# Fitting a minibinder to the charged helices of an Rrf2 regulator

How do you grip a surface where a few greasy side chains lie among charges of both signs? A binder has to cover the nonpolar patch without stranding the charges around it, and water competes for every polar contact. That is the problem at this largely helical site on an Rrf2 family transcriptional regulator from Gammaproteobacteria.

Target sequence: MQIAKSTDYALRVLIYAFSKQRELVTQQEIADFFDISREHLRKIVHELAKGGFLVTRRGKNGGIALARHASEINVAEVVMLFETKAALIDCDGMACVLSSNCRLRSVFNEADRSFMQTLAKYSLADIVNDSTQRLIFA

Starting minibinder: SRENYEYFRDNQAALFRVMRDAGFTEEQMLTFRDIILNTEEGRDLLDFSDDATDEEKLDIARRILALQ

Structure prediction before any mutation:
Amino acid sequence: MQIAKSTDYALRVLIYAFSKQRELVTQQEIADFFDISREHLRKIVHELAKGGFLVTRRGKNGGIALARHASEINVAEVVMLFETKAALIDCDGMACVLSSNCRLRSVFNEADRSFMQTLAKYSLADIVNDSTQRLIFA
Amino acid sequence: SRENYEYFRDNQAALFRVMRDAGFTEEQMLTFRDIILNTEEGRDLLDFSDDATDEEKLDIARRILALQ
């Protein structure tokens, strides 16, 4: 099973912001650290800010910071913001094959919900304390 | 299209924020997401203006949850 690139980057952005323990970090330093294009990173930061996970500050001393304590940032909330993008926009096209009445769609919805319920047990603070050896990123 | 995708993603993200701030549970947020993924009626409600207030957004989120 493979998560989307945007989901992976979103979690890395949050981990980086938490781990630096500075007031603000720049998008440029994050892009450089993870080798992410600035355009892709800008879109991820925009969505995380819209979702209330980051605050952004403009200007020469600007940057990004966590909007909430890391123990209050739920991993499932972050993941479900990014993992449903294709289904949300193209559902009518995809829904012609996997209609809401289809048992196959129902089975995949059950599996997806179970996946998200497992992730819902963990905060950003849990990931950083257990990061390299835990199931979420290993 | 991509513009429509970004528009709906922005609106979904904004609703998640107001739901979280209002104390909705993770189960309620998962249910909200399932309704959006599986119903046109839920997706139609995501089509709201950028100038909607947080209270209006919260009402929209409640209306989507009520589609269950």

The binder's first helix runs past the target's H46, K50 and L81, while its second crosses the target's E77, M80 and R113. Each mutant is built on the current lead, the best design so far, and compared with it. Every structure and binding verdict here comes from computation, with nothing measured.

## R2Q

R2Q is a far better predicted binder and becomes the current lead. The mutation removes a positive charge near the start of the binder's first helix. Neither arginine nor glutamine holds a steady contact with the target, so the contacts leave this gain unexplained.

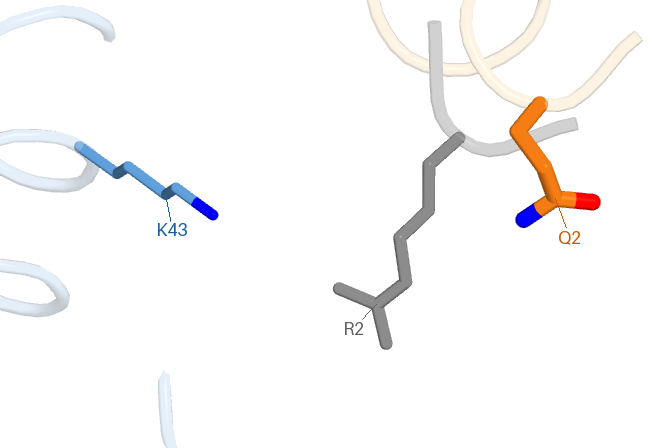
R2Q near target K43, with the old side chain in gray, the new one in orange and the target in blue. Throughout, dashed lines are the polar contacts of just the one model drawn; some don't hold up in repeat predictions, and the text doesn't count them.

## R17P

Proline at binder position 17 makes a poorer predicted binder. Arginine lies against the target's G51 and G52, whereas proline reaches only G51, and the hydrogen bond from binder D10 to target H46 disappears. Proline lacks a backbone NH, so it may also disturb the first helix.

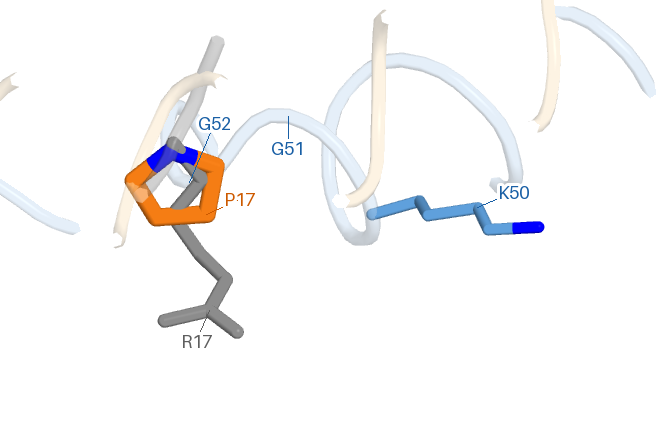
R17P with target K50, G51 and G52.

## A13H

This mutant is a poorer predicted binder. The binder's alanine sits against target K50; histidine instead leans on target L81 and hydrogen bonds to its backbone. Nearby, binder D10 gains a salt bridge to target K50 but loses target H46, and binder R9 and R17 each give up packing. The larger ring may be nudging the first helix out of place.

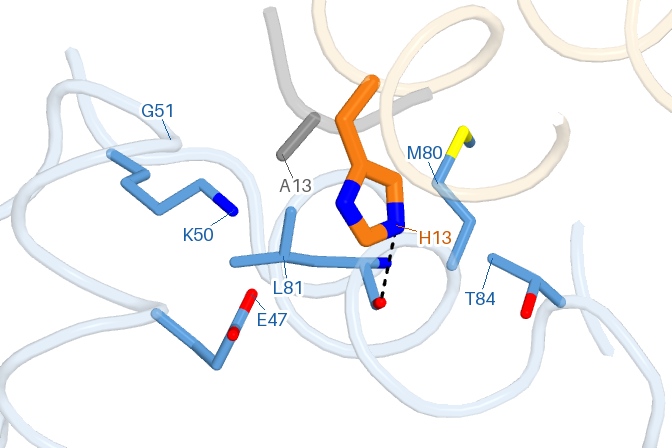
A13H with target residues including K50, M80 and L81.

## E26D

Shortening this acid in the second helix gives a far poorer predicted binder. Glutamate packs against the target's N74 and E77, despite sharing E77's charge. Aspartate keeps the like charge nearby but loses the packing, which suggests that reach matters here.

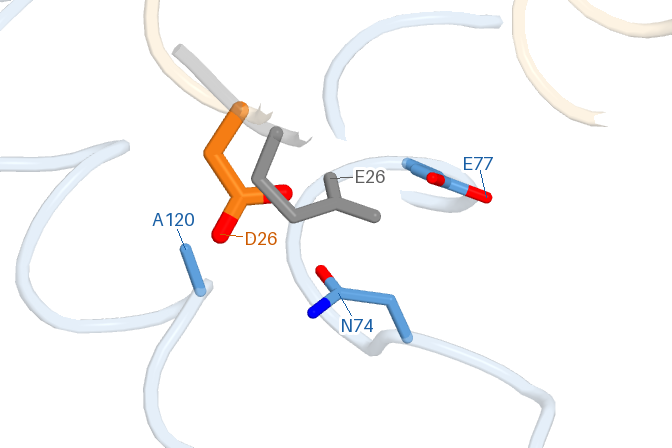
E26D with target N74, E77 and A120.

## F16Y

F16Y is a better predicted binder and takes over as the current lead. Both rings rest on the target's M80, a flexible, nonpolar partner well suited to an aromatic face. The added hydroxyl finds no hydrogen bond on the target, so the source of the improvement is unclear.

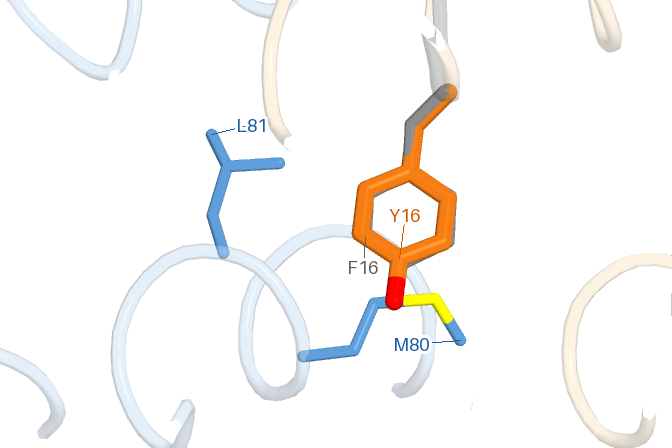
F16Y with target M80 and L81.

## E40R

Reversing this charge in the third helix yields a poorer predicted binder. Neither side chain touches the target consistently. Binder L37 picks up packing on target A87, but that hardly explains a decline.

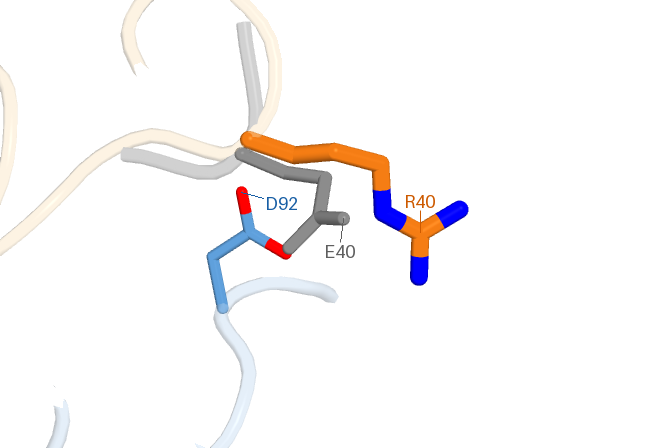
E40R near target D92.

## M29H, L30W, D34Q and N38E

Together, these second-helix mutations make a far poorer predicted binder. Binder H29 only grazes target E77, which methionine packed against, and W30 no longer reaches target Q117. Binder Q34 gives up the salt bridge to target R113, while E38 preserves the hydrogen bond to target N109. Weakened packing and the lost charge pair are both plausible causes, but no single mutation can be blamed.

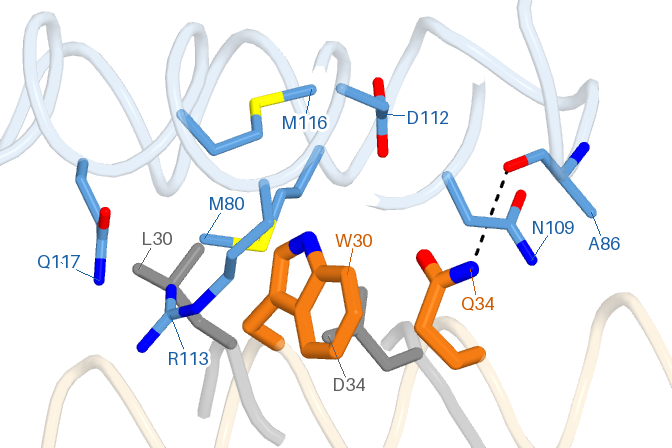
L30W and D34Q with target residues including M80, D112, R113 and Q117.

## Y16I, E26Y, L30I and D34S

The result is a poorer predicted binder. Binder I16 covers target M80 and L81, and Y26 extends to target A120. However, I30 loses target M80, and S34 leaves target R113 without the aspartate's salt bridge. That bridge is missing from the previous mutant too, a hint of its value, though other changes cloud both cases.

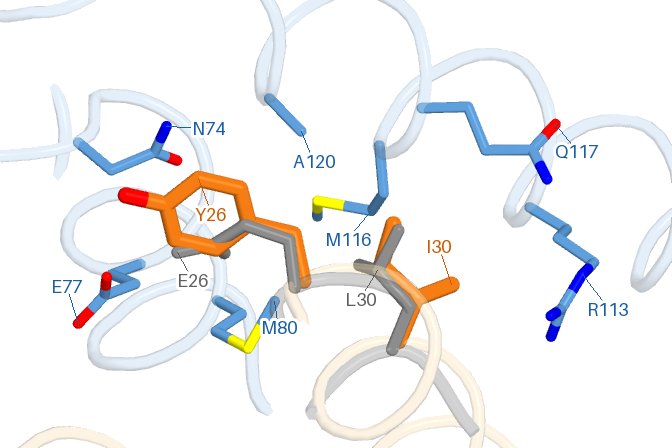
L30I and E26Y with target residues including E77, M80, M116 and A120.

## E6Q, R9K, A13M and E26H

This combination is a far poorer predicted binder. Binder Q6 just brushes target E47, K9 moves from E47 to target T84, and the bulkier M13 adds contact with E47. Binder H26 hydrogen bonds to target N74 and E77, yet binder R20 loses its packing on target F53 and E77. The new hydrogen bonds may not repay the disturbance along the first helix.

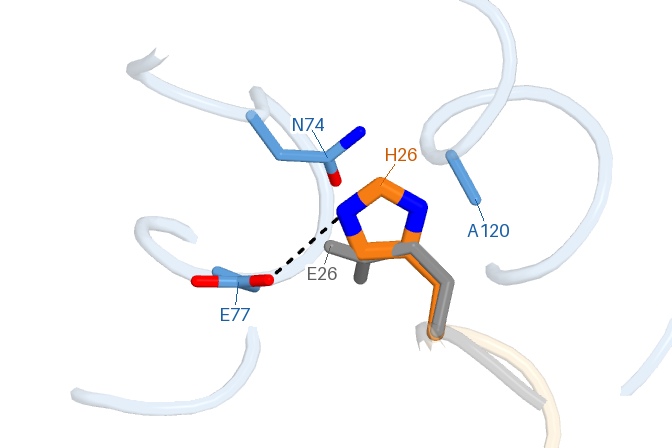
E26H with target N74, E77 and A120.

## Y5S, A14E, E26M and E40R

These mutations produce a better predicted binder, and all four pass into the current lead. Binder E14 forms a salt bridge with target K50, which alanine scarcely touched. Binder M26 removes the like charge beside target E77 and spreads over target N74, A76, E77 and A120, as a long, neutral side chain can.

Meanwhile, binder S5 gives up tyrosine's packing on target K85, and R40 still has no steady partner. E14 and M26 are the likeliest contributors, though neither is tested alone. E40R, unfavorable by itself, may simply be a passenger.

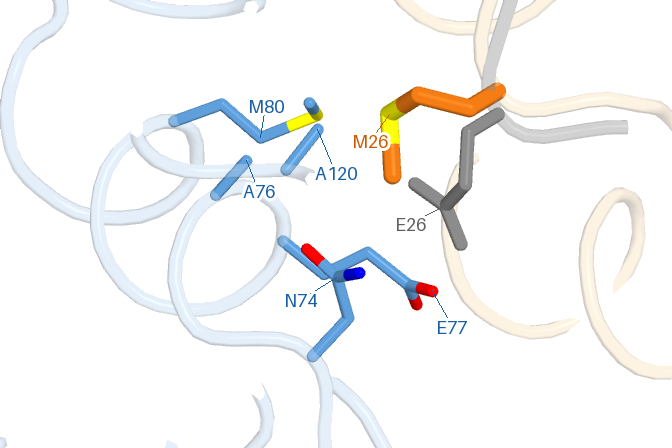
E26M with target N74, A76, E77, M80 and A120.

## E3R, M26A, E27D and N38G

Here the mutant is a poorer predicted binder. Binder position 3 has no steady target contact before or after, but the other mutations all trim the second helix. A26 only skims the patch that methionine covered, D27 keeps its bonds to target R113 but loses target Q117, and G38 drops the hydrogen bond to target N109. These losses may add up.

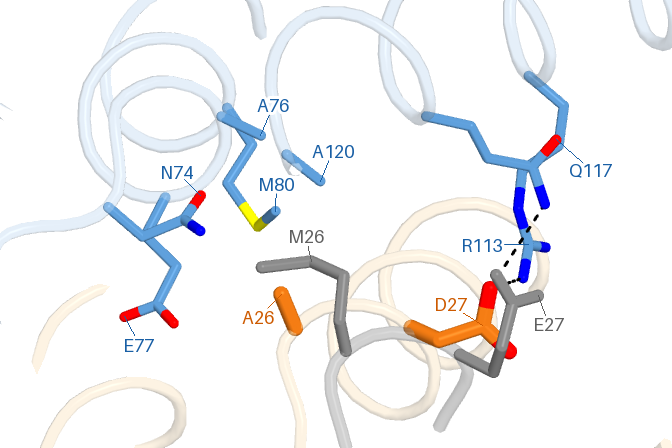
M26A and E27D with target residues including E77, R113, Q117 and A120.

## R33H

R33H alone makes a far poorer predicted binder. In the second helix, arginine lays its long chain against target M80 and M116, hydrogen bonds to the backbone of target E83 and forms a salt bridge with target D112. Histidine keeps only the M80 contact. Being shorter and usually neutral, it probably cannot serve both the greasy patch and the acid beyond it.

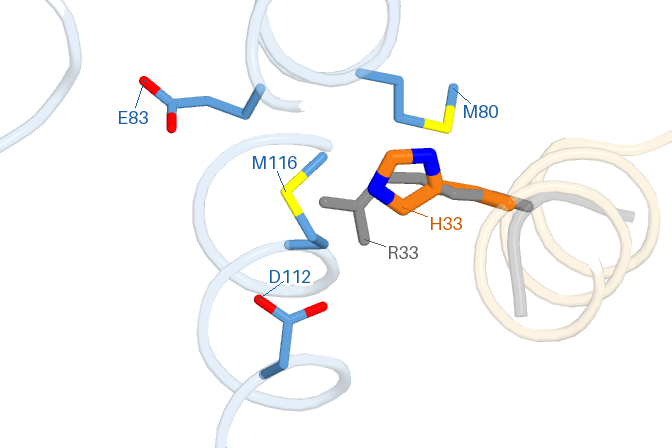
R33H with target M80, E83, D112 and M116.

## Q2M

As a predicted binder, Q2M is about level with the current lead, which stays in place. Glutamine at most brushes target K43, and methionine has no steady contact. The earlier gain at binder position 2 therefore seems not to require glutamine in particular.

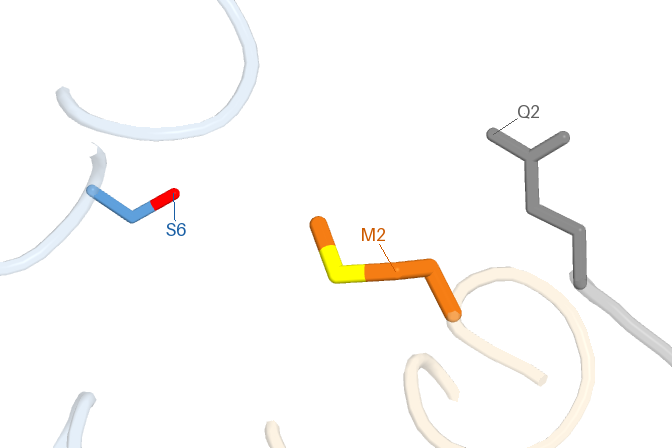
Q2M near target S6, with the old binder laid onto the new pose.

## Y16L

Leucine at binder position 16 gives an essentially unchanged predicted binder, so tyrosine is retained. Both pack against target M80. Nonpolar contact appears sufficient without a ring or hydroxyl, although that does not explain why phenylalanine fares less well.

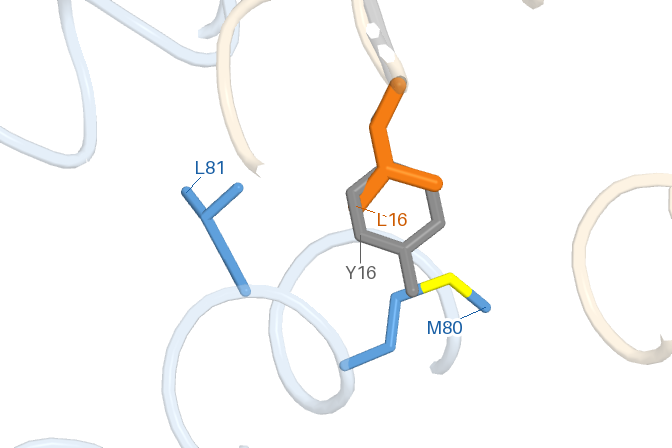
Y16L with target M80 and L81.

## L30E

An acid at binder position 30 makes a poorer predicted binder. Leucine packs against target M116 and Q117; glutamate trades that for a salt bridge with target R113. At the same time, binder E27 loses its own bridge to R113 and its hydrogen bond to Q117. The new acid seems to displace an existing partner while sacrificing packing.

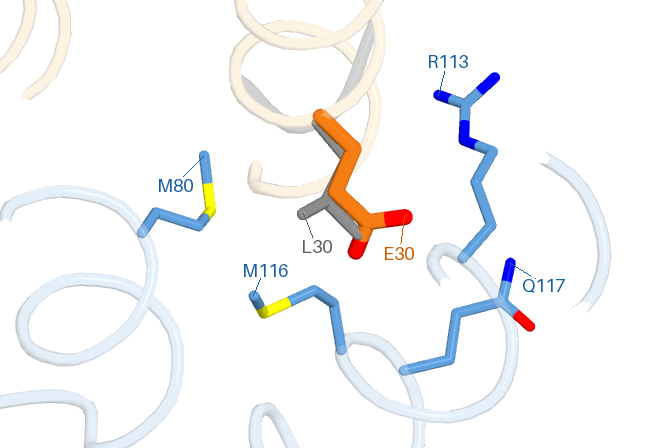
L30E with target M80, R113, M116 and Q117.

## E27R

With this charge reversal, the design is a far poorer predicted binder. Binder E27 has a salt bridge and a backbone hydrogen bond to target R113, plus a hydrogen bond to target Q117. Arginine retains none of them, probably because it brings positive charge toward R113. Even the first helix is affected, as binder D10 loses target H46 and K50.

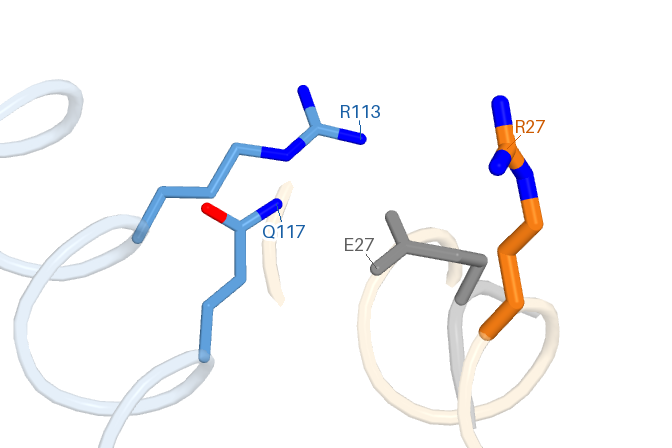
E27R with target R113 and Q117.

## D10N, A13E, E14L and R33M

This set is a far poorer predicted binder, and it cannot be placed on the target with confidence. The mutations remove the binder's acids beside target K50, put a charge where alanine met target L81, and eliminate the arginine paired with target D112. Any of these could matter, but without a reliable structure the new contacts are unknown.

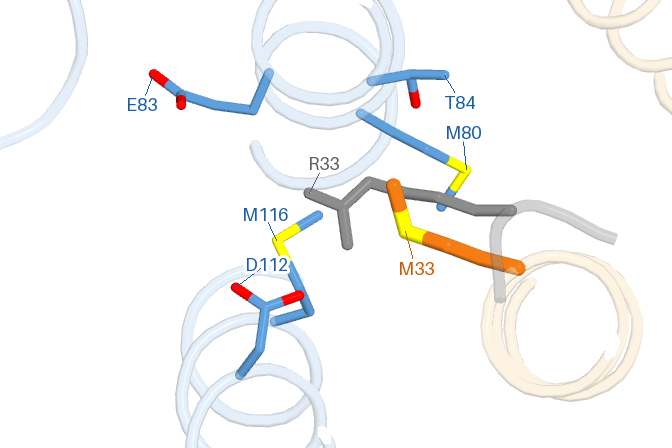
R33M with target M80, E83, T84, D112 and M116.

## The resulting design

The best design overall carries R2Q, Y5S, A14E, F16Y, E26M and E40R. It is a far better predicted binder than the start, with a confidently modelled interface.

Final sequence: SQENSEYFRDNQAELYRVMRDAGFTMEQMLTFRDIILNTREGRDLLDFSDDATDEEKLDIARRILALQ

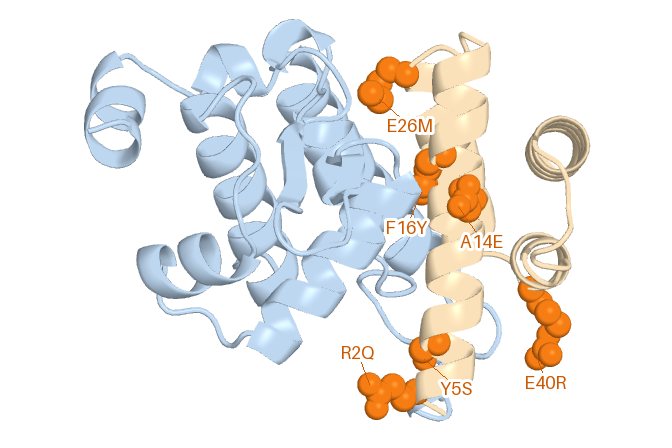
The final complex, with the target in pale blue, the binder in pale orange and side chains that differ from the start as orange spheres.

## What this target wants

The predictions favor a nonpolar center ringed by matched charges, with the clearest demands on the binder's second helix. Position 33 suits arginine, which spans target M80, M116 and D112. Position 27 suits glutamate, facing target R113 and Q117, and position 30 suits leucine against target M116. At position 26, length appears useful, with methionine in the best design. Binder D34 and N38 are worth keeping for target R113 and N109, though the evidence comes only from combined mutations.

On the first helix, the predictions favor a small residue at position 13, tyrosine or leucine at 16 over target M80, and arginine over proline at 17. In the final model, binder D10 and E14 meet target H46 and K50, and binder R20 pairs with target E77. Glutamine or methionine at position 2 is preferred to arginine, for reasons the contacts do not reveal.

The changes to avoid, by these predictions, are shortening binder positions 26 or 33, putting positive charge at 27, placing an acid at 30, crowding 13 and introducing proline at 17. A new hydrogen bond or salt bridge offers little assurance when it comes at the expense of contacts already in place.